Reading a minibinder interface, mutant by mutant

The target is an RNase NYN domain-containing protein, or possibly one domain of it: MVKKMCLETVFKEVPHLGECFIYIDGSNIAYSRHNKLKKPRLSDILLVFDYLIKTLEIKKENIRCICDPSLKYYIDKPIEYNVLIEERIIIEAPKVADEFILSFALKHEFCFIVSNDRFRQYINQLPSKQWLEERRISFLLIDNQVCLSPNINYEKDFCLSRMQESSELTTLDILNRINKTEGKLELY

The starting design is a 67-residue minibinder: MTREEAIIVIALIFLTYDNVVKHFPTKEERKETLKLVENFEKQFPEDLRKEFKGLVKEFKKELRKHL

All structures and binding outcomes here are computed predictions, and none has been measured.

Does L12N gain or lose affinity compared with the starting design, our first reference? L12, on the binder's first helix, rests against target V10, T171, I174 and L175. Predicted affinity falls sharply, and the mutant has no reliable pose. A polar amide probably suits this largely greasy patch poorly.

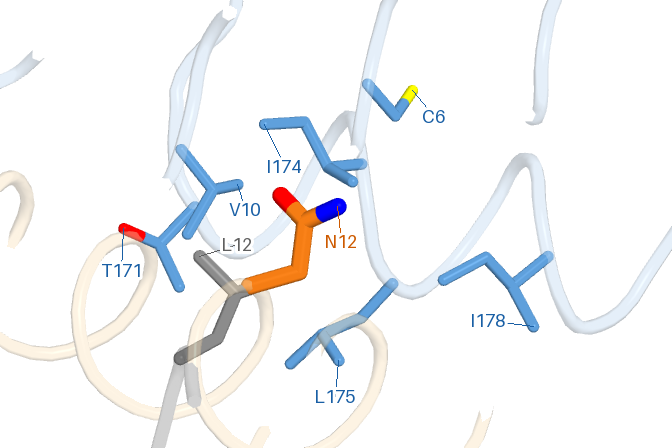
L12N overlaid on the reference pose, with the old side chain gray, the new one orange and target residues, including V10, T171, I174 and L175, blue. The close-ups each come from a single predicted structure, whose polar contacts are dashed; the text follows the consensus of the predictions, so the two can differ.

Does Q43K, on the second helix where glutamine only grazes target E182, disrupt association? No, predicted association is essentially unaffected. The lysine forms salt bridges with target E182 and E186, but other contacts go, including binder N39's hydrogen bond to target N179. These effects may cancel, and the reference stays.

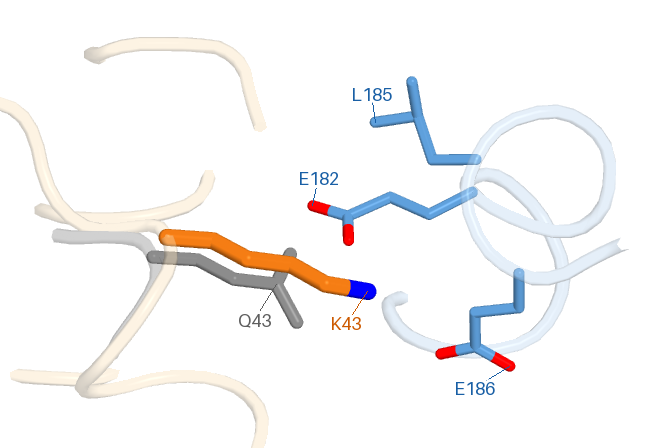
Q43K beside target E182, L185 and E186.

Does F14M make the binder bind better? F14, on the first helix, lies across target strand residues S138, F139, L140, C147, L148 and S149. No, it is predicted to bind far worse, with no dependable pose. Methionine is hydrophobic too, so the ring's flat, rigid shape probably matters.

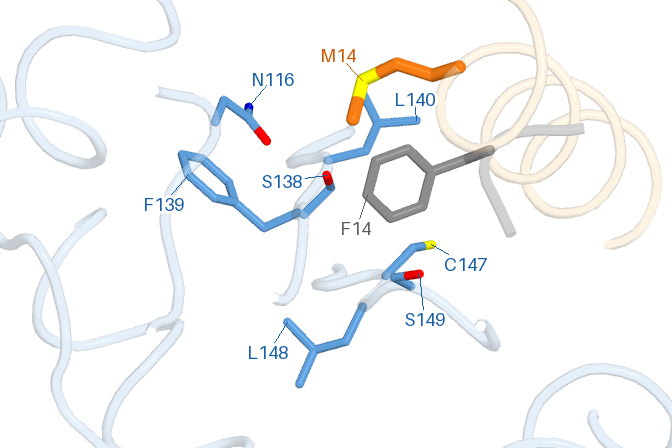
F14M among target S138, F139, L140, C147 and S149.

What does F14S, on those same target strands, do to affinity? The mutant suffers a large predicted loss. Of the ring's contacts, serine keeps only target L140, and it is probably too small to cover this surface.

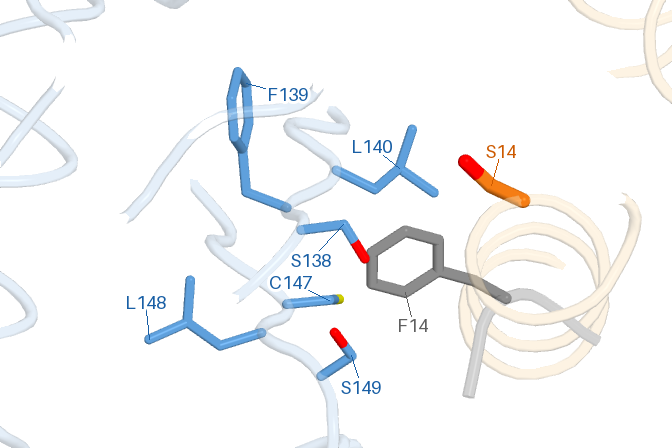
F14S with target S138 to L140 and C147 to S149.

Do I8Q, F14L and L36V together disrupt association? Binder I8 touches target C6, L7 and I178, F14 covers the strands, and L36 on the second helix meets target L175 and N179. Yes, modelled association is severely disrupted, leaving no trustworthy pose. Each mutation reduces hydrophobic surface, but their effects cannot be separated.

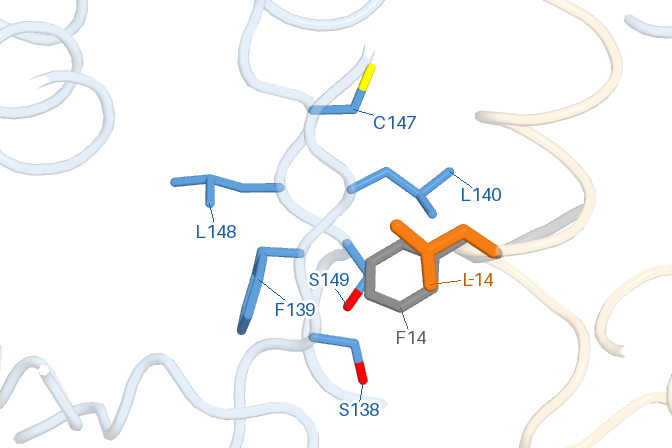
F14L with target S138, F139, L140 and C147.

Does A11K, replacing a first-helix alanine that touches target F11, improve binding? Yes, predicted binding goes up, and this mutant becomes the reference. In a shifted pose, the lysine hydrogen-bonds to target Q145 and lies against Q145 and C147. Its long chain likely supplies packing while carrying the amine to a polar partner beyond alanine's reach.

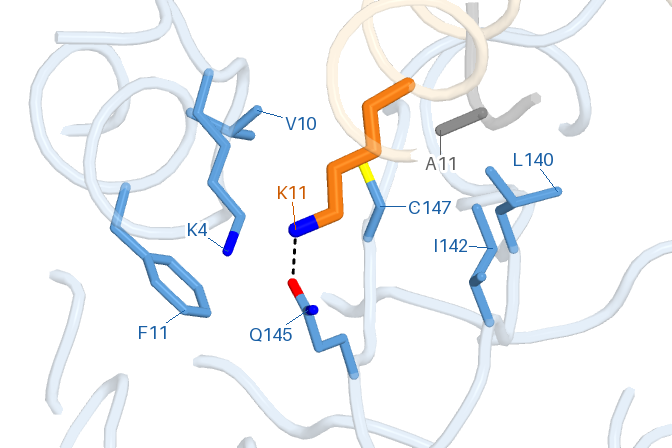
A11K near target F11, Q145 and C147.

Is affinity gained or lost with F14M, L15N and K22S? Beside F14 on the strands, binder L15 touches target C147 and S149, while K22, further along the helix, has no steady partner. Predicted affinity drops steeply. The pose moves, M14 misses target C147 and L148, and N15 only skims the surface. Weaker packing is plausible, particularly as F14M fares badly alone.

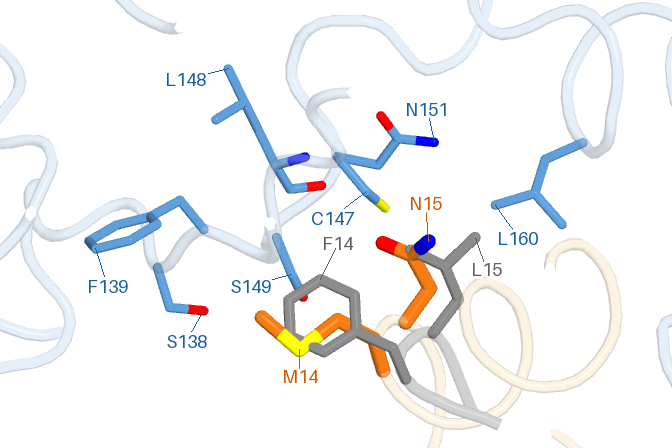
F14M and L15N with target S138, F139, C147, L148 and S149.

Does F40V disrupt association by trimming a second-helix ring that touches target L175, I178 and N179? No, computed association hardly changes, and the reference stays. Valine only brushes target N179, but the pose shifts and binder L48 reaches target I142, which may compensate. This ring seems much more dispensable than F14.

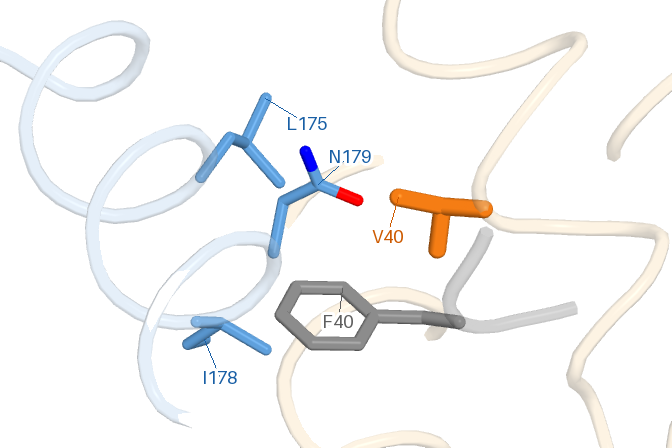
F40V beside target L175, I178 and N179.

Do E5Q, F14H and H66N make for better binding? Binder E5, early in the first helix, leans on target I178, F14 covers the strands, and H66 in the tail makes no lasting contact. No, predicted binding is worse. Q5 adds a hydrogen bond to target T181, and H14 keeps most strand contacts and makes a backbone hydrogen bond with target S149. The contacts do not readily explain the loss, though histidine's smaller, more polar ring may contribute.

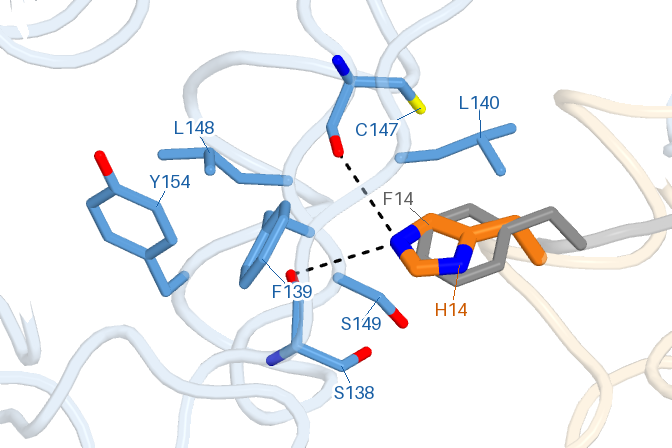
F14H with target S138, F139, L140, C147 and S149.

Does K65R, at a tail position with no steady target contact, gain or lose affinity? Neither, predicted affinity is conserved. Arginine finds no partner either, and keeping the charge probably changes little, despite some added packing elsewhere. The mutation is not kept.

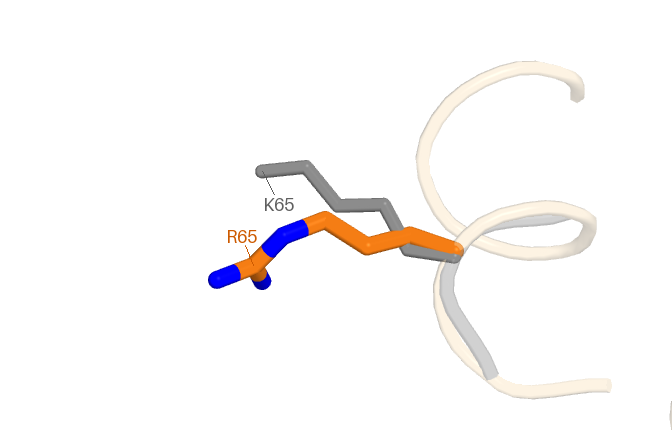
K65R with the old binder overlaid on the new pose and no target residue near enough to draw.

Do the first-helix mutations E5K, Y17I and D18Q disrupt association? Binder E5 touches target I178, Y17 has no regular partner, and D18 grazes target N151. No, association is predicted to improve, and all three join A11K in the reference. The pose shifts, K5 hydrogen-bonds to the backbone of target G183 and L185, and Q18 hydrogen-bonds to target S138 while touching S149. Either new link could help, but no single mutation can be credited.

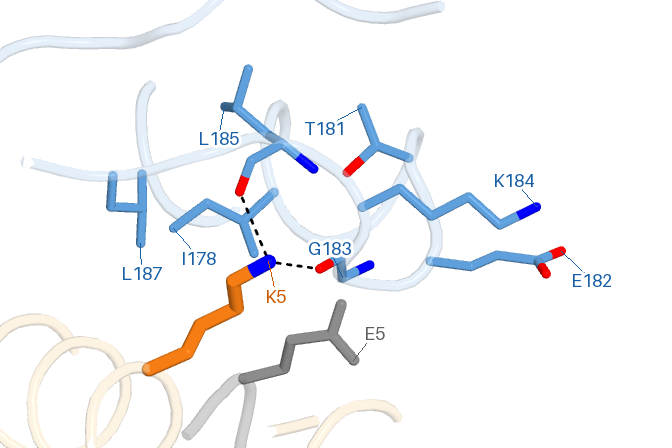
E5K near target I178, E182, G183 and L185.

Does the binder do better with I13E, F14M and Q18M? Along the first helix, I13 touches target L175, F14 covers the strands, and Q18 hydrogen-bonds to target S138. No, expected binding is far worse, and no convincing pose emerges. Beyond losing the ring, the mutant may suffer from placing a charge beside leucine and removing a hydrogen bond.

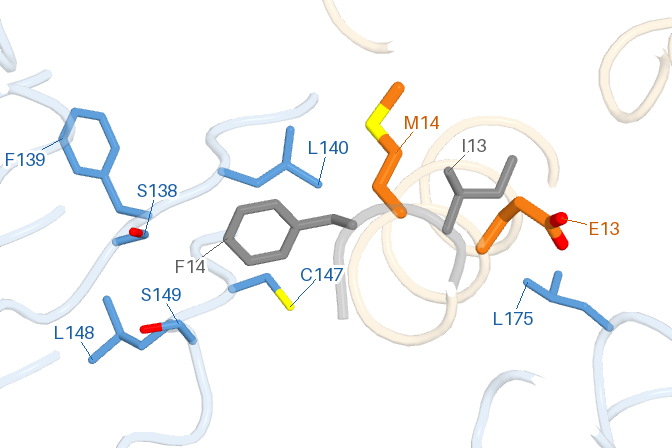
F14M and I13E overlaid on the reference pose, with target S138, L140, C147 and L175.

Does V9K raise or lower affinity, given that this first-helix valine only lightly touches target L175 and I178? It lowers predicted affinity greatly, and the binder cannot be placed reliably. Light contact does not guarantee spare room, and a long, charged side chain probably fits badly beside these hydrophobic residues.

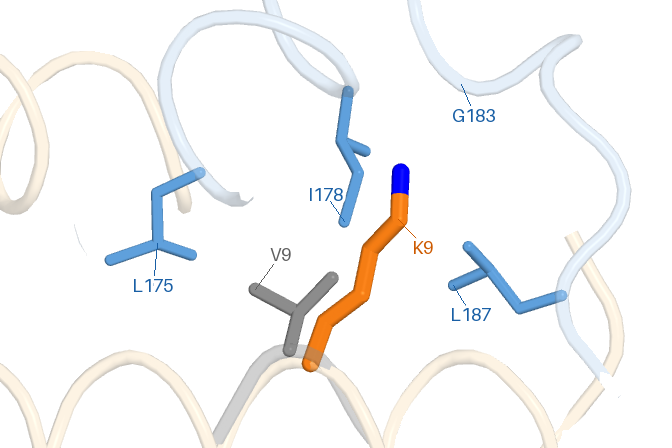
V9K overlaid on the reference pose, near target L175, I178 and L187.

Is association disrupted by I7E, L12V and L15Y? Binder I7 touches target I142, L12 meets target F11, T171, I174 and L175, and L15 meets target F11, C147, P150 and T171. Yes, the predicted disruption is severe, and the pose is uncertain. Adding a charge, shortening one leucine and enlarging another could each spoil the first helix's hydrophobic face.

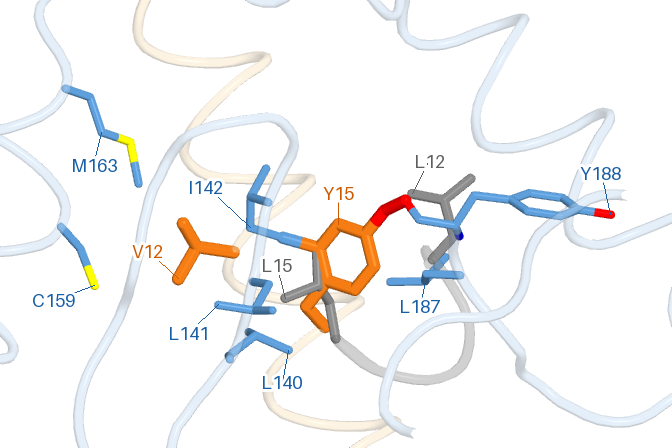
L15Y and L12V with target L140, I142, C159, M163 and L187.

Does F14D improve binding where the ring lies on target S138, F139, L140, C147 and S149? No, modelled binding is far worse, without a credible pose. Aspartate gives up the broad ring for a charge that is probably costly to bury.

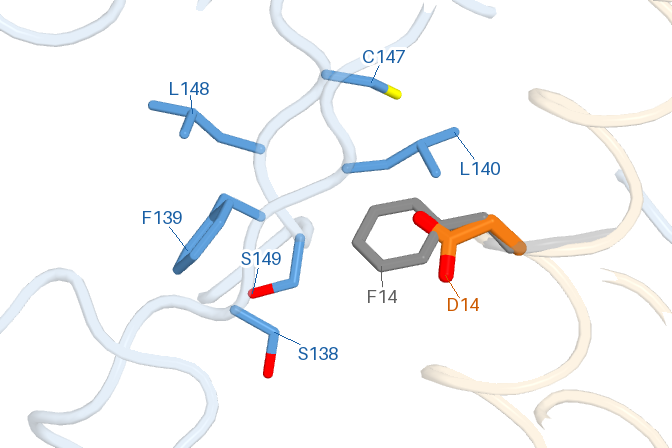
F14D overlaid on the reference pose, with target S138 to L140 and C147 to S149.

Do K5M, T16F and F40M gain or lose affinity? Binder K5 hydrogen-bonds to the backbone of target G183 and L185, T16 hydrogen-bonds to target T171 and touches L172, and F40 meets target L175, I178 and N179. The mutant loses predicted affinity. In a shifted pose, M40 keeps the same partners, while M5 and F16 make packing contacts without the hydrogen bonds. Binder L12 also loses target F11 and T171, so the cost may be spread over several sites.

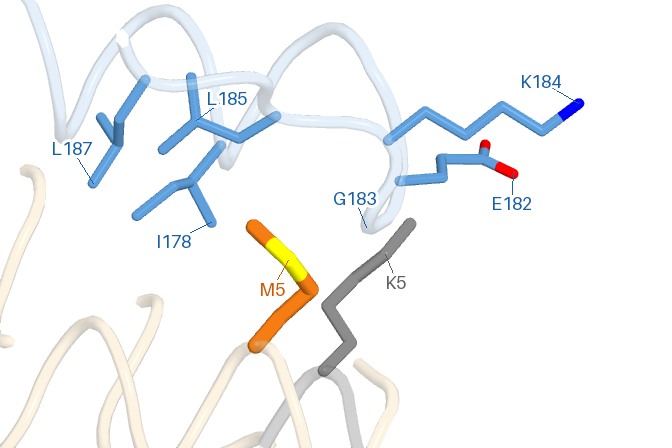
K5M near target I178, G183 and L185.

Does I7E alone disrupt association, replacing the isoleucine that rests on target I142? Yes, predicted association suffers badly, and no reliable pose remains. Glutamate is a poor partner for isoleucine, and nearby target D143 may repel it.

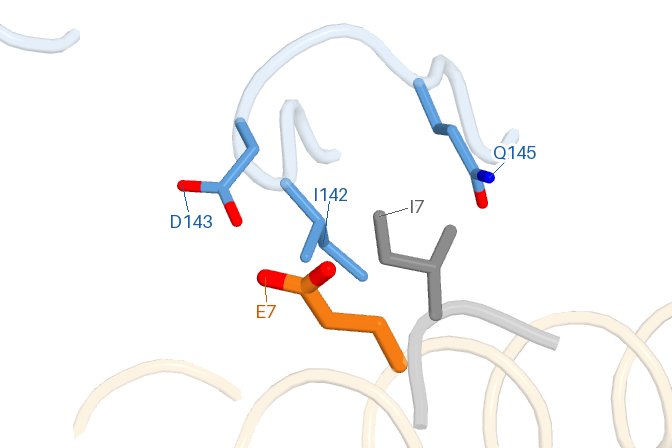
I7E beside target I142, D143 and Q145.

Do K5E, Q18E and N39E make the binder bind better? K5 holds the target backbone at G183 and L185, Q18 contacts target S138 and S149, and N39 on the second helix just brushes target N179. Yes, predicted binding goes up, making this the reference. E18 keeps glutamine's contacts and adds salt bridges to target R118 and R136, while E5 and E39 have no steady partners. The pose shifts, pairing binder K22 with target E133 and bringing binder F59 onto target L140. Glutamate at 18 plausibly combines the original aspartate's charge with glutamine's reach, though no mutant isolates it.

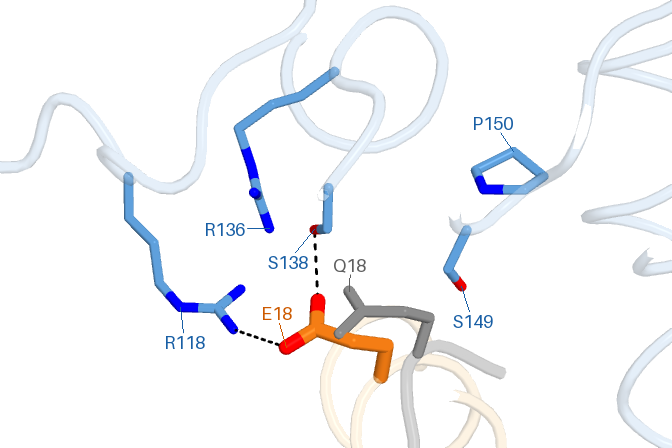
Q18E with target R118, R136, S138 and S149.

That mutant is the best design overall, with a confidently modelled interface and far better predicted binding than the start. Position 5 is back to glutamate, so its net mutations are A11K, Y17I, D18E and N39E: MTREEAIIVIKLIFLTIENVVKHFPTKEERKETLKLVEEFEKQFPEDLRKEFKGLVKEFKKELRKHL

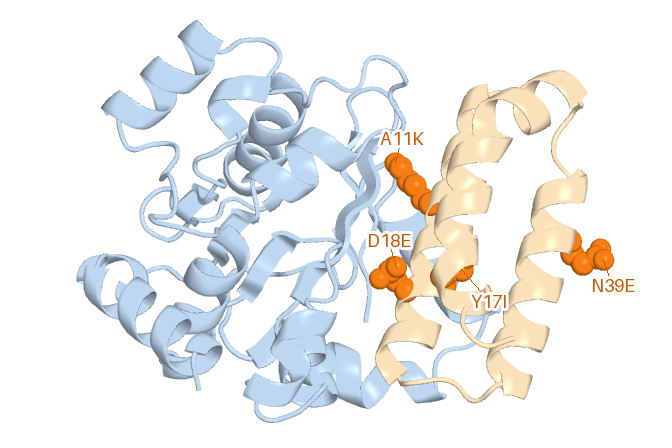
The final complex, with the target pale blue, the binder pale orange and side chains that differ from the start as orange spheres.

The predictions favor a binder whose first helix presents a hydrophobic face to the target's strands and the neighboring helix. Phenylalanine at 14, lying on target S138 to L140, C147 and S149, is the clearest preference, since every mutant replacing it does worse. Binder I7 and I10 cover target I142, L12 meets target I178, and L15 meets target C147, S149 and L187. From the third helix, F52, L55 and F59 add packing around target L140 and I142.

Around that core, the predictions favor long polar side chains that reach a partner: lysine at 11 for target Q145 and, less certainly, glutamate at 18 for target R118, R136 and S138. The final model also pairs binder R3 with target D143, K22 with target E133, and E62 with target R118 and R120. A new salt bridge is no guarantee, though, as Q43K makes little predicted difference, and positions 40 and 65 likewise tolerate the single mutations tried. What the predictions advise against is giving up the phenylalanine at 14 or putting charged or polar side chains at the hydrophobic positions 7, 9 and 12.